# Tuning a nanobody against a Streptomyces carrier domain

The nanobody studied here covers a mostly helical patch on a carrier domain-containing protein from Streptomyces, where exposed hydrophobic side chains lie among polar and charged ones. All structures and binding effects come from computation, and none has been measured.

Target sequence: MAENLWKEILGNGADLGKGFLENGGDSFRAVLLSSRLYELTGREVEYLDVLEADGAGAIARLLTADVAGS

Starting nanobody: QVQLVESGGGLVQAGDSLRLSCAASGRTSGDFAAGWFRQALGKEREFVAVIVLKVGVTYYTDSVKGRFTISRDNAKNTVYLQMNSLKPEDTAVYYCARARRLEPEGDGFRFLSSYWGQGTQVTVSS

Predicted structure:
């Protein structure tokens, strides 16, 4: 999920190991990714955290962080 | 049924300003974003600007950046496009649209599950 969405928002050529901004991301694309994550999973992810993600793996970690807060 | 009503178009001189408005009548629940597209005679419709309705984050095509400003008033279900420093190449029919989802496409965005206004003519003479 996170990897597919990363490529959907940033483009099929996006590097999974490079940061969101490094792949040409911006605030608008970060909001899009956050909105898609909510649509698909029901989990709220702050777009500022998406913007600072250092790779697609960071998105996956943000989705699991909600479990730690229960 | 939701309708979009554009207003504010017209004939102006290069360097002038215009403000377009787009009021939605009816139910707008589920709308994620609103934006403006334009179509010049003989050309394909092109993306101009978009705003995420809840958070107010915006994006513009390069040719209007710094000259056009998109804004919204959620209480009135209205979206605005302030167009400053107008150029003859801005001449087009301007369409507003609202969408439940966006997809990146080239240097702009494709509006999905969308609905559109009838358009308003903007003509900028040199």
């Amino acid at each position: 999920m996170a990897e597919n969405l990363w490529k959907e928002i940033l483009g099929n050529g996006a590097d999974l190991g490079k940061g969101f901004l490094e792949n040409g991301g911006d605030s608008f694309r970060a909001v899009l990714l956050s909105s898609r994550l909510y649509e698909l999973t029901g989990r709220e992810v702050e777009y500022l955290d998406v913007l600072e993600a250092d790779g697609a793996g960071a998105i996956a970690r943000l989705l699991t962080a909600d479990v730690a807060g229960s | 049924q939701v309708q979009l009503v554009e207003s504010g178009g017209g004939l102006v001189q290069a360097g002038d300003s215009l403000r377009l408005s787009c009021a939605a009548s009816g139910r707008t629940s589920g709308d994620f974003a609103a934006g403006w597209f334009r179509q010049a005679l003989g050309k394909e419709r092109e993306f101009v600007a978009v705003i995420v309705l809840k958070v107010g984050v915006t994006y513009y095509t390069d040719s209007v950046k710094g000259r056009f400003t998109i804004s919204r008033d959620n209480a009135k279900n209205t979206v605005y496009l302030q167009m400053n420093s107008l150029k003859p190449e801005d001449t087009a029919v301007y369409y507003c649209a609202r969408a439940r989802r966006l997809e990146p496409e080239g240097d702009g965005f494709r509006f999905l599950s969308s609905y559109w206004g009838q358009g308003t003519q903007v003509t900028v003479s040199s």

At the outset, the binder's CDR2 lies over target S27, F28 and V31. CDR1 meets target L32 and S35, while CDR3 reaches target I9, F28, R29 and L32. Residues are numbered sequentially along each chain, without an antibody numbering scheme. Every mutation is in the binder, and each variant is built on and compared with the baseline, the best design so far.

## 1. R101Q + L102F

In CDR3, R101 sits near the like-charged target R36, and L102 rests against target F28 and L32. If R101Q + L102F is applied, binding is predicted to go down.

No reliable pose emerges. Removing a charge repulsion should help in principle, so the bulkier ring may be at fault, but the two mutations cannot be separated.

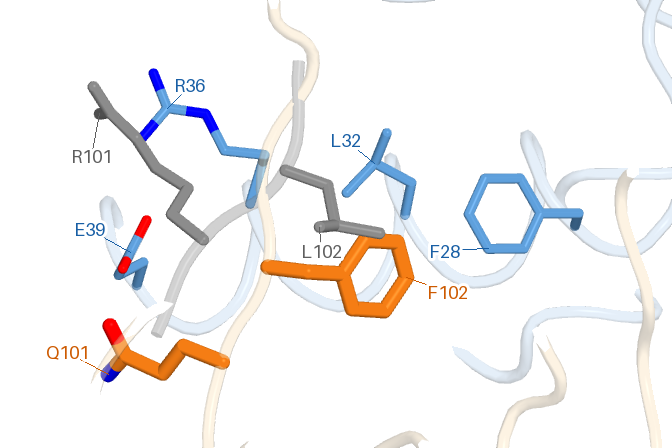
R101Q + L102F near target F28, L32, R36 and E39, with old side chains gray, new ones orange and target residues blue. Each close-up shows one of several predicted models, with close polar atoms joined by dashes; a bond that most other predictions lack is treated as absent in the text.

## 2. V55I + T58S

In CDR2, V55 contacts target V31, and T58 grazes target F28. Judged against the baseline, V55I + T58S confers essentially no change in predicted binding.

I55 keeps V31 and also reaches target Y47, while S58 still only brushes F28. Both substitutions are conservative, and the added contact brings no evident gain.

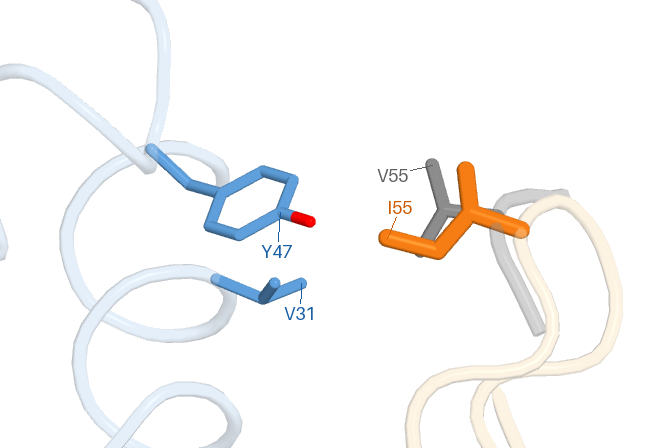
V55I beside target V31 and Y47.

## 3. F32W + V50F

F32 in CDR1 lies against target L32 and S35, and V50 in CDR2 against target F28. Put simply, F32W + V50F is expected to make the binder stick less tightly.

The complex has no dependable pose. Enlarging two side chains already in contact plausibly crowds the interface, though either could be responsible.

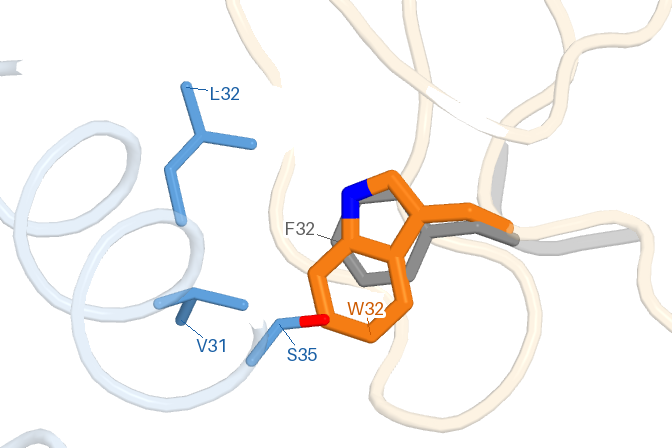
F32W overlaid on the earlier design's pose, with target V31, L32 and S35.

## 4. D31L

D31 in CDR1 makes no lasting contact with the target. The D31L variant is a roughly equivalent binder in the prediction.

L31 makes none either, which may explain why swapping a charge for a hydrocarbon matters little. Elsewhere, binder F32 picks up target V31 and binder R101 forms a salt bridge with target E39, without net benefit.

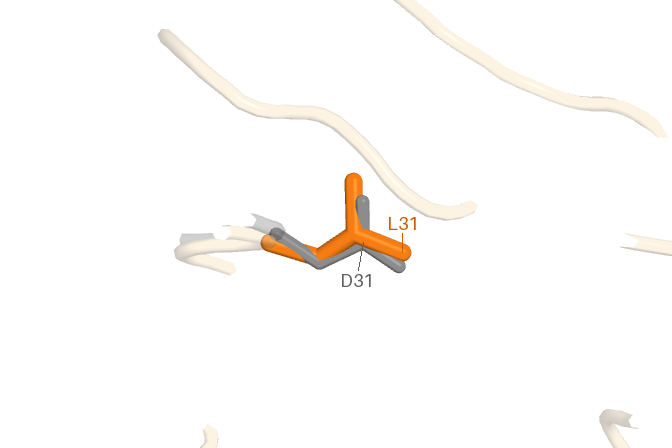
D31L, with no target residue close enough to draw.

## 5. F32Y + G108S

F32 touches target L32 and S35, whereas G108 in CDR3 has no steady partner. With F32Y + G108S applied, predicted binding goes up, and this variant becomes the baseline.

Y32 keeps both contacts and hydrogen-bonds to S35. S108 stays off the target, but the nearby binder G106 gains a backbone hydrogen bond to target R29. Serine is less flexible than glycine and might steady the loop, though this variant cannot show which mutation matters.

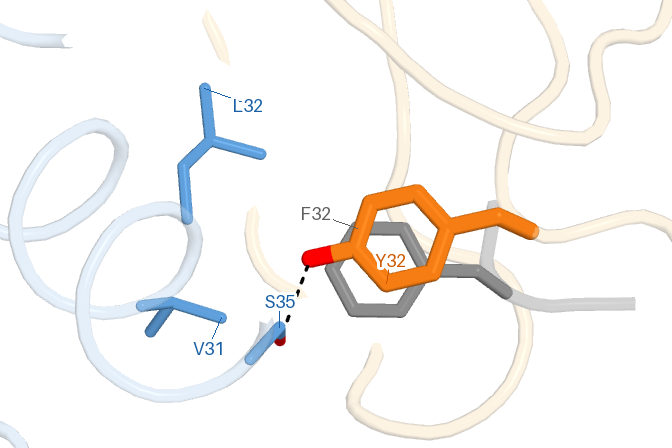
F32Y beside target V31, L32 and S35.

## 6. E103W

E103 in CDR3 only skims target E8. Relative to the baseline, E103W confers diminished predicted binding.

No trustworthy pose results. Although the mutation removes an acid from beside another acid, a large indole may fit poorly at this charged edge.

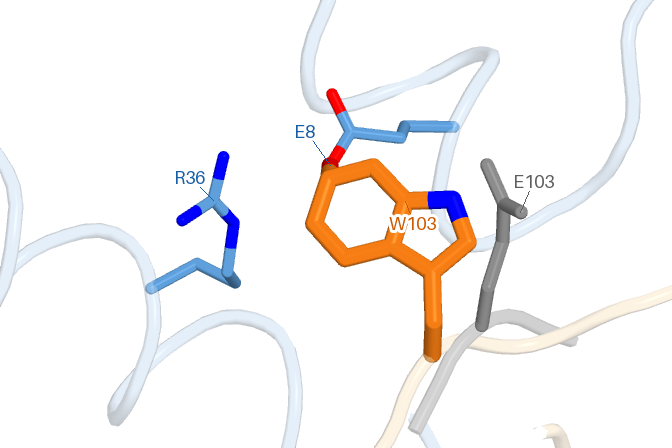
E103W near target E8 and R36.

## 7. P104K

P104 in CDR3 nestles against target I9 and L32. In plain terms, P104K makes the modelled binder stick far less tightly.

Its placement becomes uncertain. Proline both restrains the backbone and offers a compact nonpolar surface, and a flexible, charged lysine probably gives up both advantages.

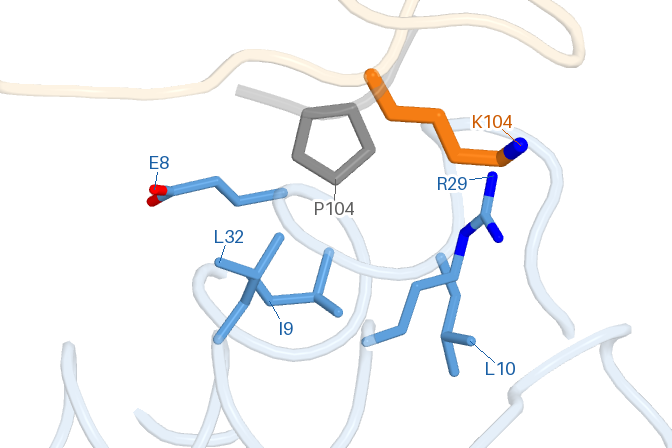
P104K overlaid on the earlier design's pose, with target E8, I9, L10, R29 and L32.

## 8. G106T

The backbone of G106 hydrogen-bonds to target R29. The G106T variant, set against the baseline, is predicted to bind about equally well.

T106 keeps that bond, which needs no particular side chain. Binder V55 gains target V31, R101 pairs with target E39, and the L102 backbone bonds to target R36. Binder L102 and F109 both lose target L32, however, so gains and losses may cancel.

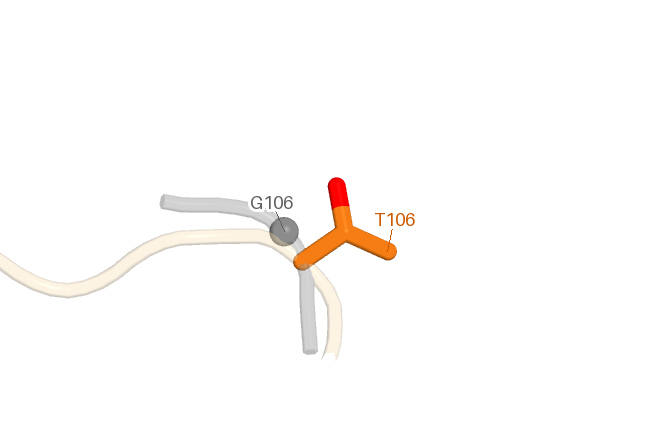
G106T, with no target residue near enough to show.

## 9. Y32F + L102Y

Y32 contacts target L32 and hydrogen-bonds to target S35, while L102 touches target F28 and L32. If Y32F + L102Y is introduced, binding is expected to fall.

No convincing pose is found. This is the second setback involving an aromatic ring at 102, which hints at limited room, although neither change is made alone.

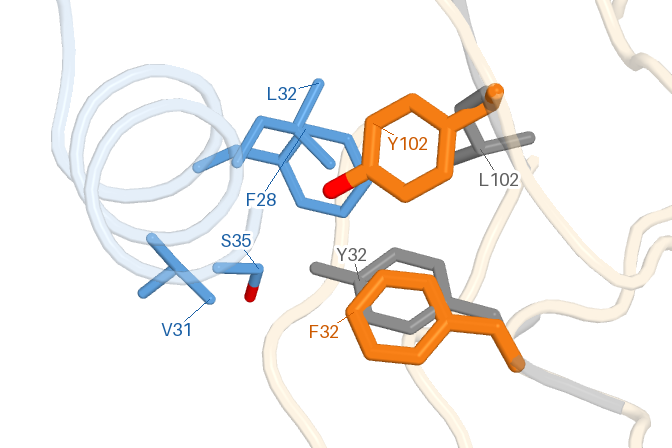
Y32F + L102Y overlaid on the earlier design's pose, with target F28, V31, L32 and S35.

## 10. V52L

V52 in CDR2 presses against target F28. Compared with the baseline, V52L confers weaker computed binding.

The pose is no longer well defined. Leucine is just as hydrophobic but reaches farther, so size or shape is the likely problem.

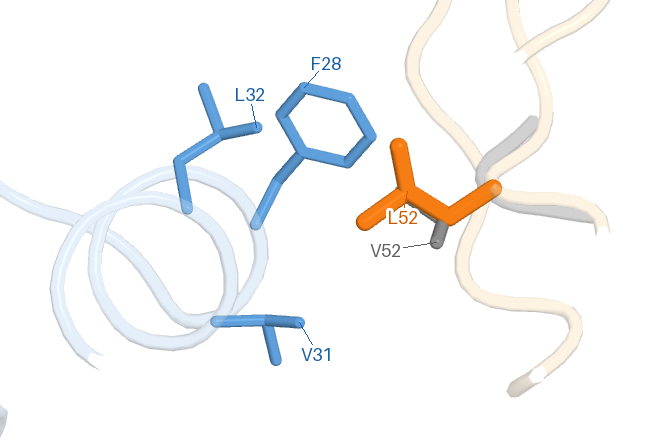
V52L near target F28, V31 and L32.

## 11. D31L + V52A

D31 has no steady target contact, and V52 leans on target F28. Put simply, D31L + V52A is predicted to make the binder stick more tightly. Both mutations enter the baseline.

L31 remains off the target, and A52 only grazes target F28 and V31. Binder V55 and V57 now reach target Y47, and binder F109 gains target R29. A smaller residue at 52 may let its neighbors settle in. D31L alone was neutral, which points toward alanine, though that test used an earlier baseline.

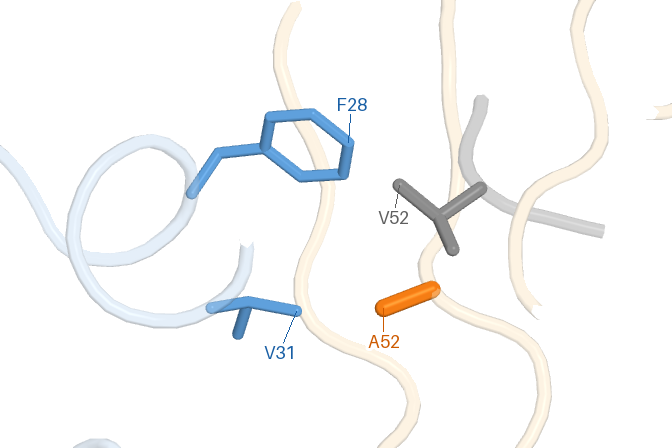
V52A beside target F28 and V31.

## 12. V50L

V50 sits against target F28. The V50L variant is a weaker predicted binder than the baseline.

L50 still touches F28, so the contacts do not explain the loss. Valine's shorter shape may simply fit better.

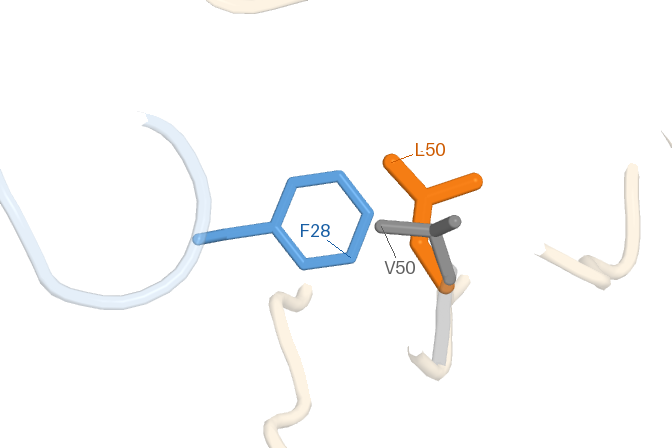
V50L beside target F28.

## 13. V57E

V57 in CDR2 touches target S27, F28, V31 and Y47. With V57E in place, predicted binding drops sharply.

No credible pose remains. Burying a carboxylate on this largely nonpolar surface would likely strip away its water without supplying a countercharge.

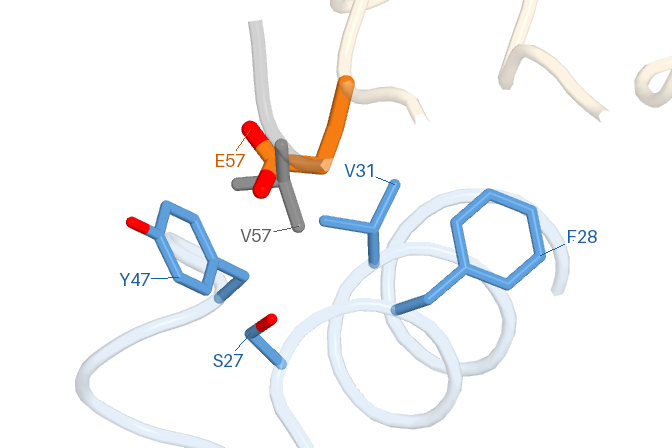
V57E among target S27, F28, V31 and Y47.

## 14. Y32L + A52V

In the current baseline, Y32 rests on target S35, and A52 lightly touches target F28 and V31. Judged against it, Y32L + A52V confers reduced predicted binding.

The new leucine barely reaches target L32 and S35. V52 contacts F28 and V31 more fully, yet binder F109 loses target R29. Either the missing ring or the added bulk at 52 could be costly.

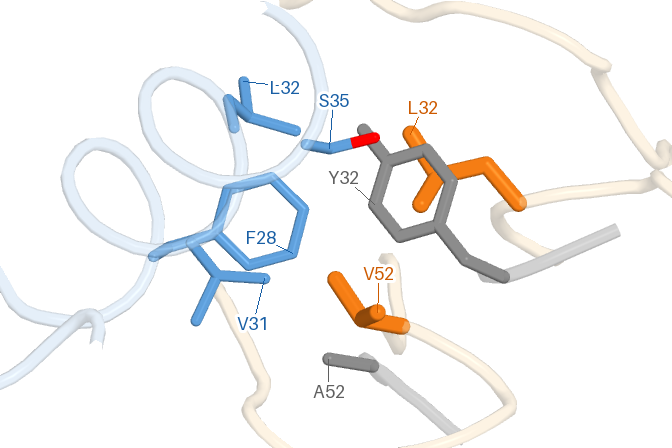
Y32L + A52V with target F28, V31, L32 and S35.

## 15. Y59F

Y59 in CDR2 lies against target D26 and F28. In short, Y59F leaves the modelled binder sticking much as before.

F59 keeps both contacts, suggesting that the hydroxyl contributes little. An unfavorable approach between binder E103 and target E8 also disappears, to no evident advantage.

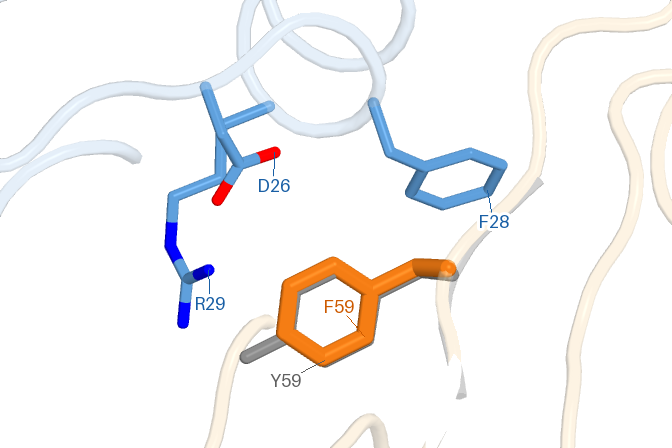
Y59F near target D26, F28 and R29.

## 16. L102Y + G106N

L102 contacts target F28 and L32, and the G106 backbone bonds to target R29. The L102Y + G106N variant is predicted to be a much weaker binder.

It yields no reliable pose. Position 106 tolerated threonine, whereas every variant with a ring at 102 has lost ground. That casts suspicion on the tyrosine without clearing the asparagine.

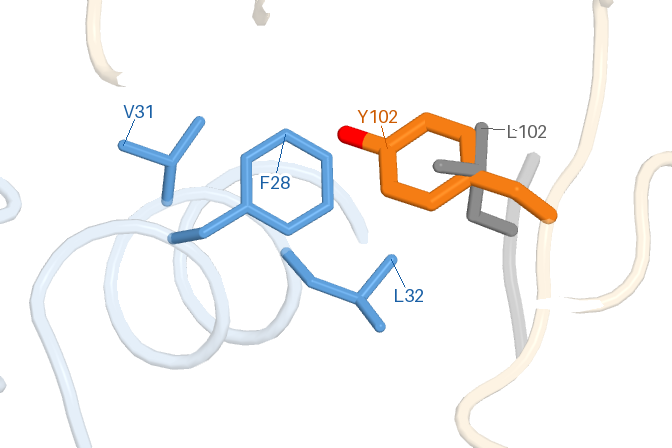
L102Y near target F28, V31 and L32.

## 17. A52V

A52 just brushes target F28 and V31. If A52V is applied alone, binding is expected to go down steeply.

The pose becomes uncertain. This reversal isolates position 52 and supports crediting alanine for the gain in variant 11, probably because it takes up less room. Why the loss is milder alongside Y32L is unclear.

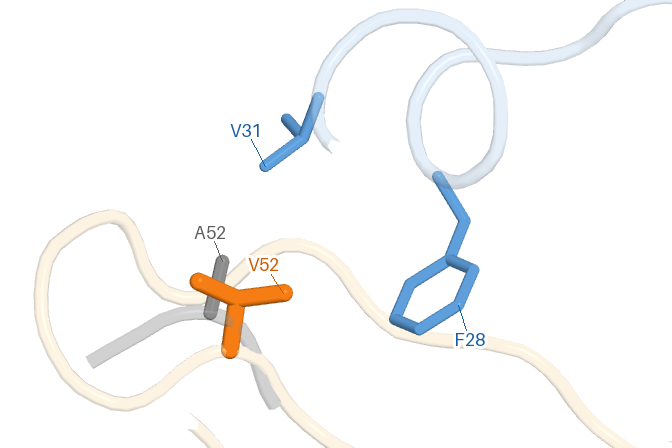
A52V beside target F28 and V31.

## 18. A52K

The small methyl group of A52 faces target F28 and V31. Against the baseline, A52K confers greatly diminished predicted binding.

No dependable pose forms. Lysine brings both length and charge to a nonpolar site that already appears too tight for valine.

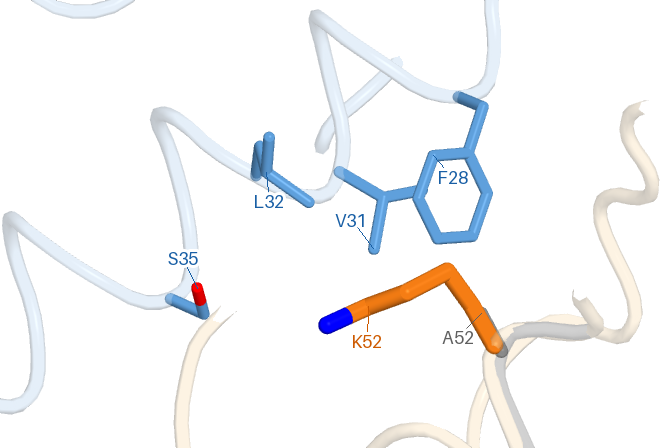
A52K overlaid on the earlier design's pose, with target F28, V31, L32 and S35.

## 19. Y32F

Y32 lies on target S35, with the earlier hydrogen bond no longer evident. Put simply, Y32F is predicted to make the binder stick more tightly, and it becomes the baseline.

F32 contacts target V31, L32 and S35, while binder V55 trades target Y47 for V31. Without its hydroxyl, the ring seems to sit better on the nonpolar surface. The result also suggests that L102Y caused the loss in variant 9, and that G108S may have mattered in variant 5, although the baselines differ.

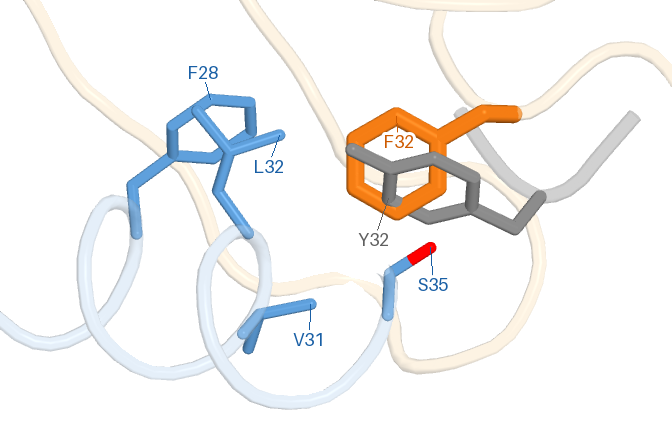
Y32F beside target F28, V31, L32 and S35.

## The resulting design

Variant 19 is the best overall. With position 32 back to phenylalanine, it differs from the start by D31L + V52A + G108S. It is predicted to bind far better than the starting nanobody, with moderate confidence in the modelled interface.

Final nanobody: QVQLVESGGGLVQAGDSLRLSCAASGRTSGLFAAGWFRQALGKEREFVAVIALKVGVTYYTDSVKGRFTISRDNAKNTVYLQMNSLKPEDTAVYYCARARRLEPEGDSFRFLSSYWGQGTQVTVSS

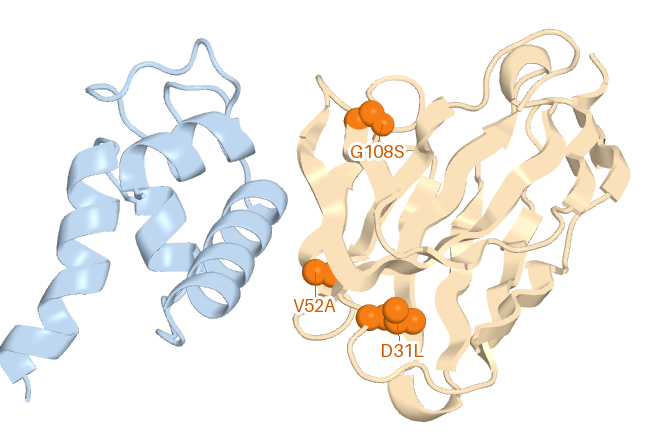
The whole final complex, with the target pale blue, the binder pale orange and side chains that differ from the start as orange spheres.

## What this target wants

The predictions favor a close, nonpolar fit around target F28, V31 and L32. In the binder's CDR2, that means valine at 50, alanine at 52, a small hydrophobic residue at 57, valine or isoleucine at 55, and either tyrosine or phenylalanine at 59. In CDR1, phenylalanine is favored at 32.

In CDR3, the favored design keeps L102 and F109 against target F28 and L32, P104 against target I9 and L32, and a backbone hydrogen bond from 106 to target R29. Binder L31 and S108 make no steady contact, and their individual value is unproven.

The predictions argue against charge at binder positions 52, 57 and 104, extra bulk at 50 and 52, tryptophan at 103, and probably aromatic rings at 102. On this surface, they reward leaving room for the loops to seat more than they reward larger side chains.